Designing a nanobody against a FeoA-like domain

The surface this nanobody covers is made of two helical stretches, a strand and nearby loops, with leucine, valine and tyrosine side chains lying among glutamines and acidic residues. It belongs to the ferrous iron transporter FeoA-like domain-containing protein from Pseudomonadota.

Target sequence: MNAPASPAHERIRLTGTPVGRQARIADFGDGIDPLQREQLHAYGLSAPHQVTVLQQQPMTVVLCDHVELALEHEVARNIWVEAD

Starting nanobody: QVQLQESGGGLVQAGGSLRLSCTTSGFTVGLGIMSWFRQAPGEEREFVGAISGVGGTTDYADSVKGRFTISRDNAKNTFYLQMNSLKTEDTAVYYCAANRIATRRYRDEKFYLYWGQGTQVTVSS

Structure prediction before any mutation:
Amino acid sequence: MNAPASPAHERIRLTGTPVGRQARIADFGDGIDPLQREQLHAYGLSAPHQVTVLQQQPMTVVLCDHVELALEHEVARNIWVEAD
Amino acid sequence: QVQLQESGGGLVQAGGSLRLSCTTSGFTVGLGIMSWFRQAPGEEREFVGAISGVGGTTDYADSVKGRFTISRDNAKNTFYLQMNSLKTEDTAVYYCAANRIATRRYRDEKFYLYWGQGTQVTVSS
Repeated sequence: MNAPASPAHERIRLTGTPVGRQARIADFGDGIDPLQREQLHAYGLSAPHQVTVLQQQPMTVVLCDHVELALEHEVARNIWVEAD
Repeated sequence: QVQLQESGGGLVQAGGSLRLSCTTSGFTVGLGIMSWFRQAPGEEREFVGAISGVGGTTDYADSVKGRFTISRDNAKNTFYLQMNSLKTEDTAVYYCAANRIATRRYRDEKFYLYWGQGTQVTVSS
């Protein structure tokens, strides 16, 4: 389900999503190497899917399709999401 | 570019010790997950052990638990495999591997995106 974005046209980094909130994946920045991008897509971390942010430190941990993914900061900061 | 390079392999007698090093570039050892795998001739590559970059939690294959220890030196961007009480069945090419993400599937070699070229360890009887 595509979450209505309010502010749907505003994108923030995944690292800026509050713990406990869902975030809709919008885009990946150039800082994520192609192999890493493909692996993330295979876990379902791709537009327009939603993930739940479980933790922001020491790493960003998201729940995606029942799999917990702990993301290094350089990976997480380069994932853009629709704000709330 | 992420690059991993193993060193420290060689010939050692059974009962002996050897320390392997994996020097990384383009990858921050204190983050993500790092592991060692090994492959004996004609066999599948098998998990040896892993260290979580955050928190430093380790896990080991049953066949090496108590004999092998993974550690790291974040300042040198290097992680290590200390192998004690070596047996002839430890003979293999040892590989270091890493990923910038961590999951519970860290024992699966297909999880890892970055690999070294391997270093031979031969344990003689």

All structures and outcomes here come from calculation, with nothing measured in the laboratory. Residues are numbered sequentially along each chain, without an antibody scheme. Every mutation is made in the nanobody's parent sequence, the best design so far, and is carried forward only if the mutant outperforms it.

What does I101W do in CDR3?

Prediction: Predicted affinity decreases sharply. The binder's Ile101 rests against target Leu40, Tyr43 and Leu71, whereas the mutant cannot be placed reliably. The indole is probably too large for this hydrophobic patch.

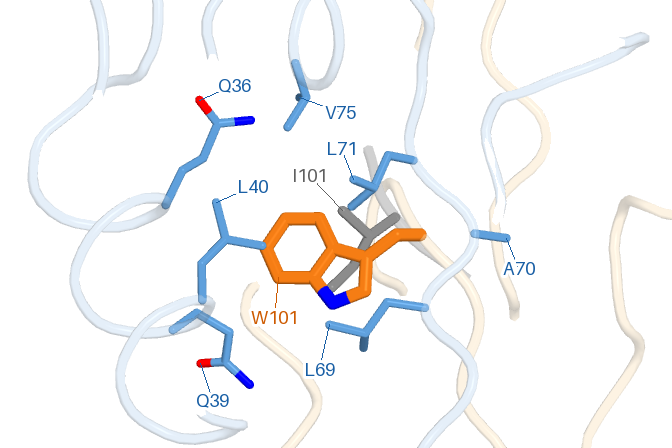
I101W, with the old side chain gray, the new one orange, and target residues including Leu40 and Leu71 blue. Dashes in these pictures mark polar contacts in a single prediction; some don't hold up in repeat predictions, and the text doesn't count them.

How do N99I and F111Y fare together in CDR3?

Prediction: The calculation strongly disfavors them. Binder Asn99 hydrogen-bonds to target Gln36 and Gln39, and binder Phe111 makes a backbone hydrogen bond with the latter. The mutant's pose is uncertain. Losing the asparagine amide is a plausible cause, though the mutations are not separated.

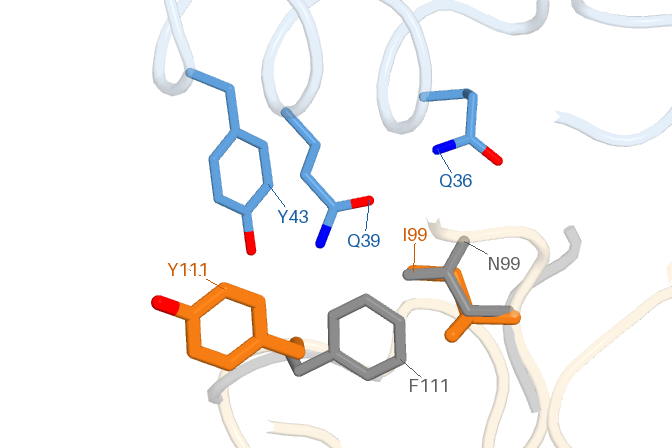
N99I and F111Y overlaid on the parent pose, near target Gln36, Gln39 and Tyr43.

What follows from the CDR3 mutations R100N and L113H?

Prediction: The mutant is much less likely to bind, by the model. Binder Arg100 forms a salt bridge and a backbone hydrogen bond with target Glu72 and touches Val75, while binder Leu113 lies against target Leu35, Gln36 and Gln39. No dependable complex emerges, perhaps through lost charge, lost nonpolar contact or both.

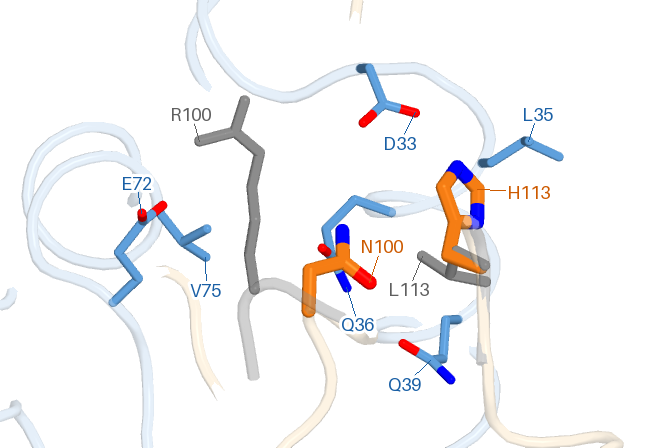
R100N and L113H on the parent pose, with target Leu35, Gln39 and Glu72.

And R100H by itself?

Prediction: It is predicted to impair binding severely, leaving the pose unresolved. Histidine is shorter than arginine and mostly neutral, so it probably cannot reproduce the contacts with target Glu72 and Val75.

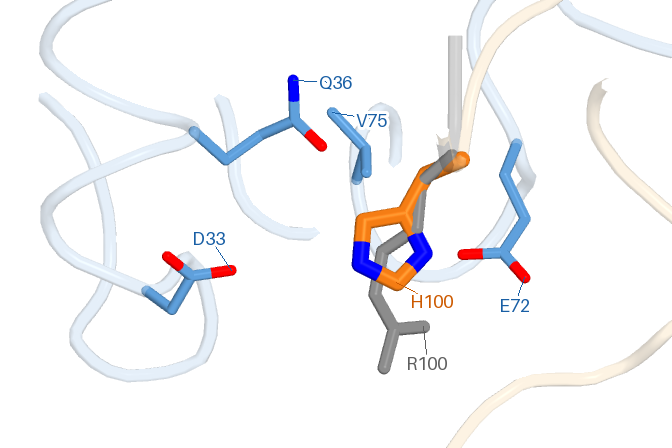
R100H on the parent pose, beside target Glu72 and Val75.

What is the effect of F111I?

Prediction: Predicted affinity is essentially unchanged, and the parent sequence stays. The backbone hydrogen bond to target Gln39 survives, and binder Ile101 gains contact with target Gln36. The aromatic ring appears dispensable.

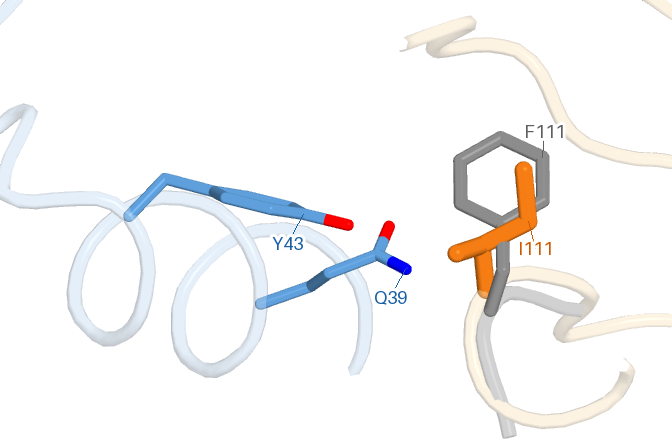
F111I with target Gln39 and Tyr43.

How does A102Y in CDR3 fare?

Prediction: Predicted affinity increases, and this mutant becomes the parent sequence. Binder Tyr102 keeps alanine's main-chain hydrogen bond with target Ala70 and also packs against that strand residue, which may explain the gain.

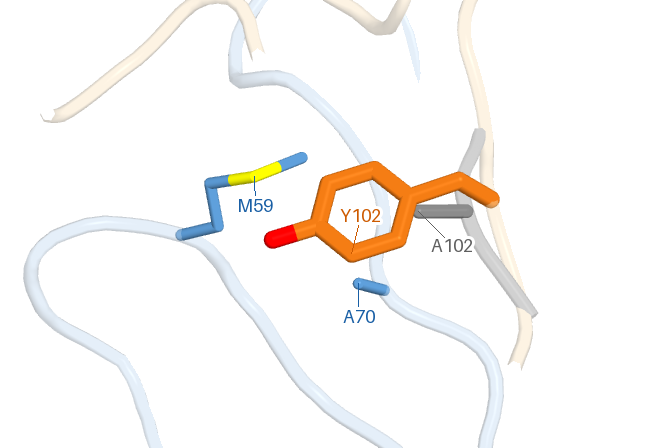
A102Y with target Met59 and Ala70.

What happens with I101H and L113T?

Prediction: The pair is heavily disfavored by the calculation. Binder Ile101 now contacts target Gln39 as well as the hydrophobic patch, and binder Leu113 covers the helix around target Leu35. Both replacements are more polar and may suit these surfaces poorly; the model finds no clear placement.

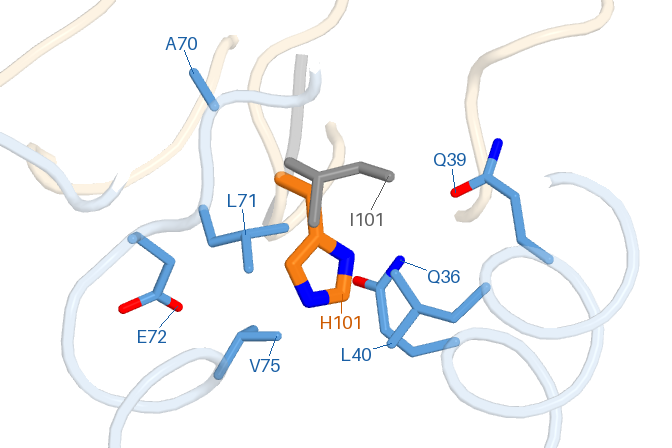
I101H on the parent pose, among target Gln39, Leu40 and Leu71.

What does N99G do alone?

Prediction: Binding becomes far less likely, by the model, with no trustworthy pose. Glycine has no side chain to hydrogen-bond with target Gln36 and Gln39, and it may also loosen CDR3.

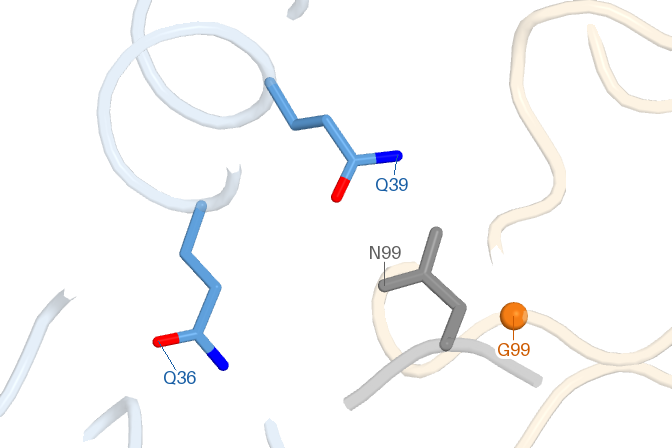
N99G with target Gln36 and Gln39.

What about G32N in CDR1?

Prediction: The calculation shows no real preference, so glycine is kept. Both residues only graze target Glu72, and the added amide gains no evident interaction.

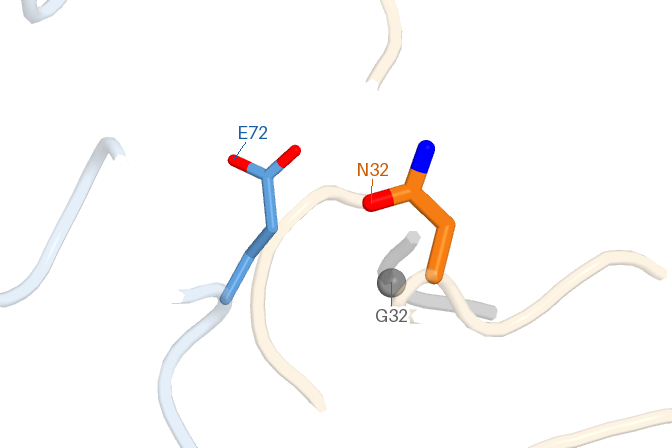
G32N beside target Glu72.

How does G32R compare with the parent sequence?

Prediction: Predicted affinity decreases steeply. Arginine might be expected to pair with target Glu72, but the complex becomes uncertain. Glycine's slight contact does not explain this; there may be room for asparagine but not for a longer, charged chain.

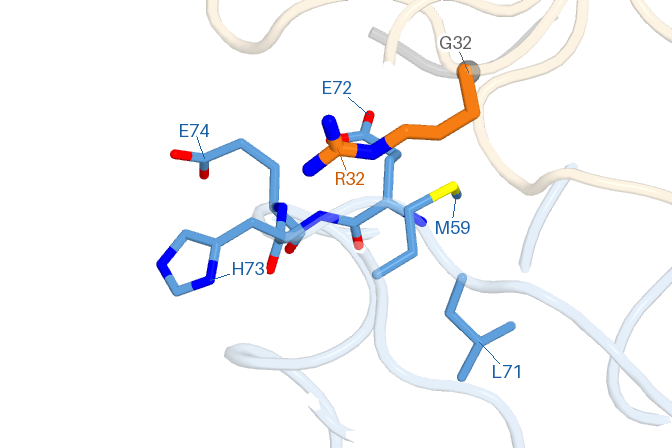
G32R on the parent pose, near target Glu72, His73 and Glu74.

What comes of I101D?

Prediction: It is predicted to impair binding greatly, and no reliable arrangement is found. Burying a carboxylate where isoleucine meets target Leu40, Tyr43 and Leu71 would likely strip it of water without offering a countercharge.

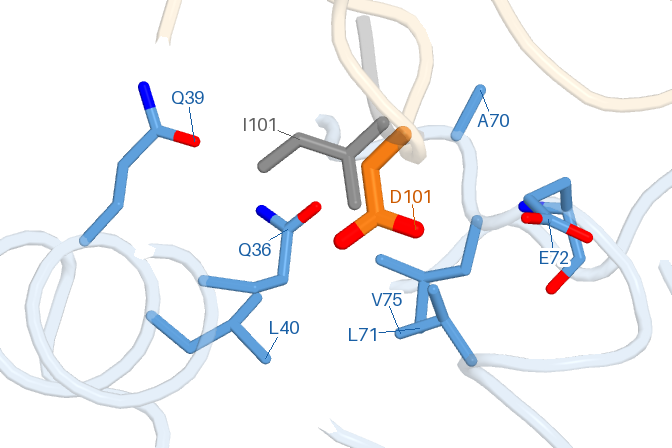
I101D on the parent pose, with target Leu40 and Leu71.

How do R100L and Y102L fare?

Prediction: Together they are strongly disfavored by the calculation. In this parent, binder Arg100 touches target Val75 and bonds to the Glu72 backbone, without the salt bridge, while binder Tyr102 lies on target Ala70. The mutant has no settled pose, and either change could be responsible.

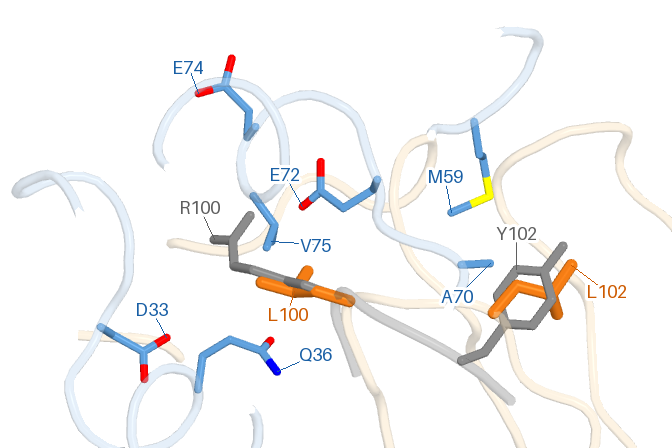
R100L and Y102L on the parent pose, with target Ala70, Glu72 and Val75.

What if those positions take R100F and Y102W?

Prediction: A large decrease in predicted affinity results. Rings could in principle cover target Val75 and Ala70, yet the model cannot position this mutant with confidence. Their bulk may disturb the neighboring backbone hydrogen bonds.

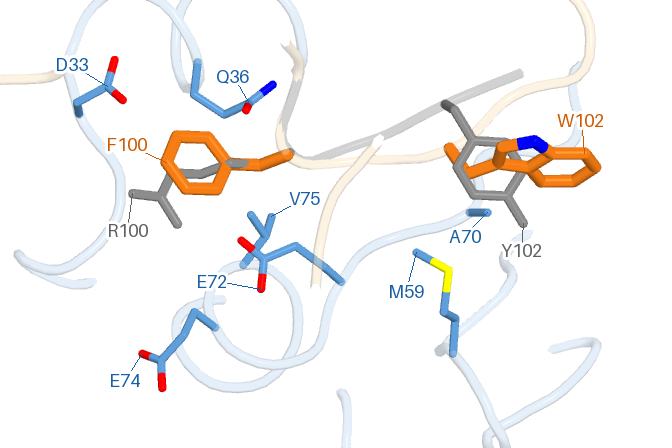
R100F and Y102W on the parent pose, near target Ala70, Glu72 and Val75.

What does V54I in CDR2 do alongside L113D?

Prediction: The model makes this mutant far less likely to bind, and its placement is doubtful. Binder Val54 touches target Pro58 and Met59, and isoleucine adds just one carbon. Putting a charge against target Leu35 seems the harsher change, but neither is tested alone.

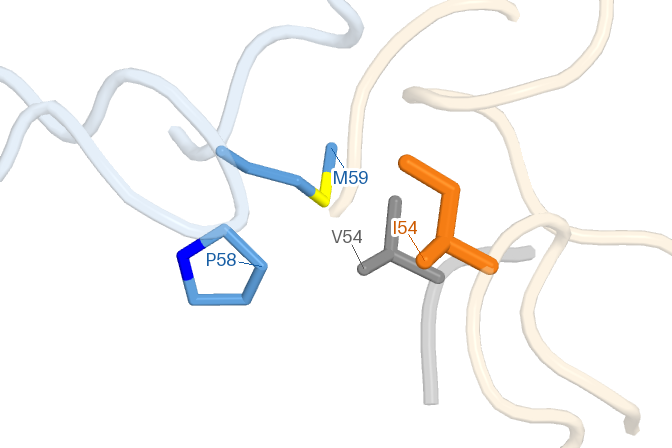
V54I on the parent pose, beside target Pro58 and Met59.

What follows from N99E with R100L?

Prediction: They are predicted to impair binding severely, with no convincing pose. The binder segment that meets target Gln36, Gln39 and Glu72 gains a negative charge and loses a positive one, plausibly a poor match for an acidic neighborhood.

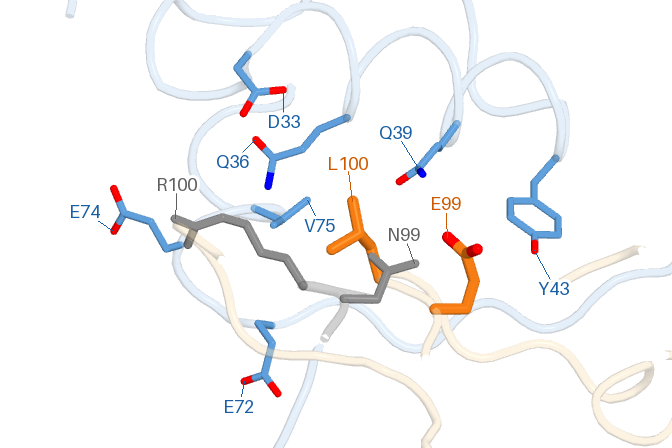
N99E and R100L with target Gln36, Gln39 and Glu72.

How about I101F and L113W?

Prediction: Predicted affinity decreases greatly, and the new contacts cannot be established. Both side chains stay hydrophobic, so shape may matter where the originals fit against target Leu35, Leu40 and Leu71.

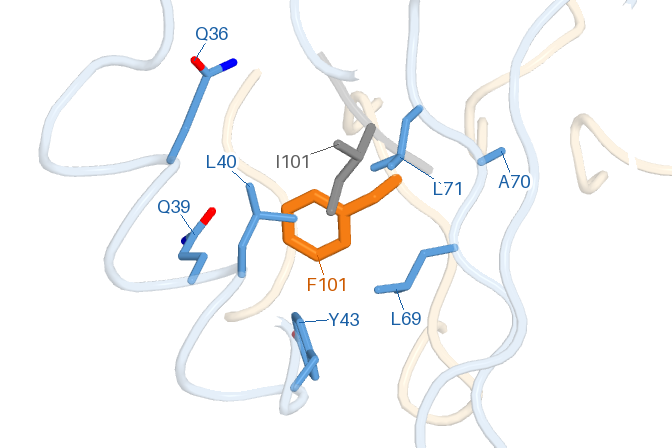
I101F among target Leu40, Tyr43 and Leu71.

What do R100G and Y114H do in CDR3?

Prediction: The calculation disfavors them by a wide margin and yields no secure pose. Glycine removes the side chain that reaches target Val75, while histidine may miss the hydrogen bond and packing that binder Tyr114 offers target Asp33. Their separate shares are unknown.

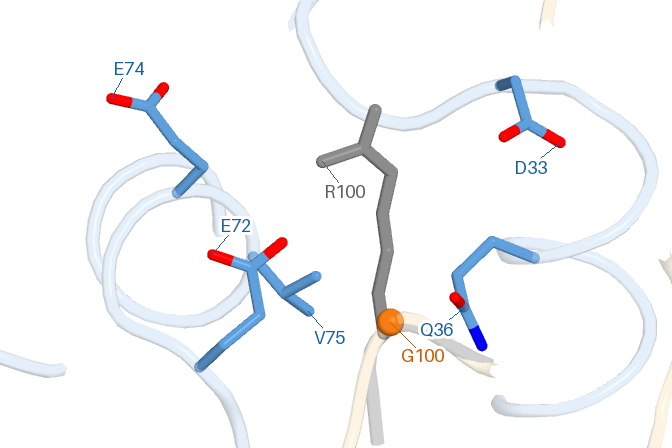
R100G on the parent pose, with target Asp33, Glu72 and Val75.

What happens with N99E and L113K?

Prediction: By the model, binding is much less likely and the geometry uncertain. Both original residues meet target Gln36 and Gln39, and this part of the helix may accommodate neutral side chains better than charged ones.

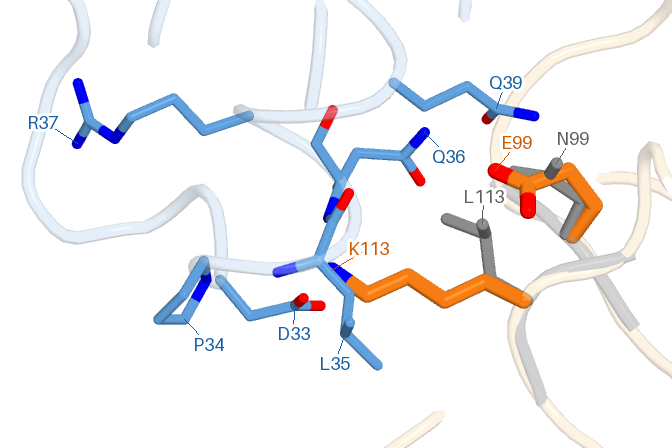
N99E and L113K on the parent pose, near target Leu35, Gln36 and Gln39.

How do V54Y and Y102K fare?

Prediction: Predicted affinity increases greatly, and both mutations are kept. Binder Tyr54 retains valine's contacts with target Pro58 and Met59 and also reaches Glu72. Binder Lys102 loses tyrosine's packing against target Ala70 but preserves the main-chain hydrogen bond. The ring's longer reach may help, as may lysine's charge near an acidic surface, although the lysine forms no modelled salt bridge. Neither mutation can be credited alone.

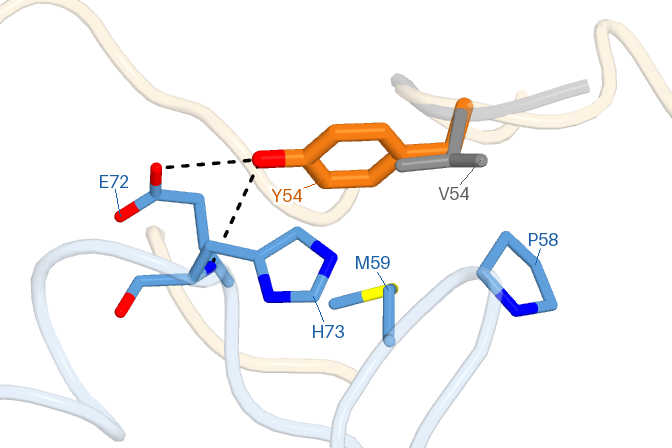
V54Y with target Pro58, Met59, Glu72 and His73.

This mutant is the best design overall. It differs from the start by V54Y and A102K, has a confidently modelled interface, and is strongly favored over the starting nanobody by the calculation.

Final nanobody: QVQLQESGGGLVQAGGSLRLSCTTSGFTVGLGIMSWFRQAPGEEREFVGAISGYGGTTDYADSVKGRFTISRDNAKNTFYLQMNSLKTEDTAVYYCAANRIKTRRYRDEKFYLYWGQGTQVTVSS

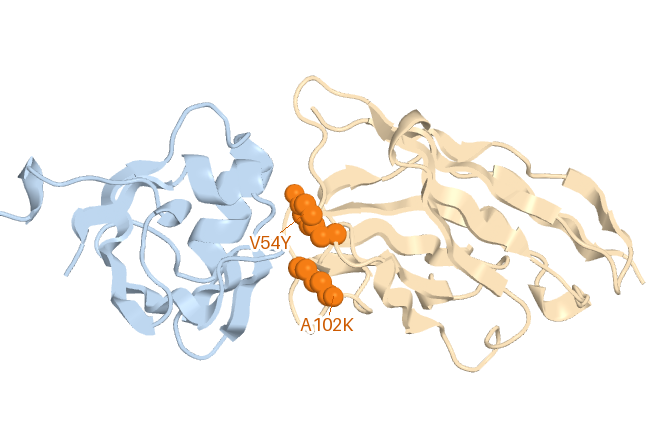
The final complex, with the target pale blue, the binder pale orange and side chains that differ from the start as orange spheres.

For this target, the predictions favor an interface carried by CDR3. On the binder, that means an amide at 99 for target Gln36 and Gln39, arginine at 100 for target Glu72 and Val75, and a compact aliphatic residue at 101 for target Leu40, Tyr43 and Leu71. Binder Leu113 and Tyr114 also seem worth keeping, though they are changed only alongside other residues.

Binder positions 102 and 111, which hydrogen-bond through the backbone, allow more variety, and the most favored combination pairs lysine at 102 with tyrosine at 54 in CDR2. The predictions argue against a bulky ring or an acid at 101, removing the side chain at 99, replacing Arg100, and placing arginine at 32.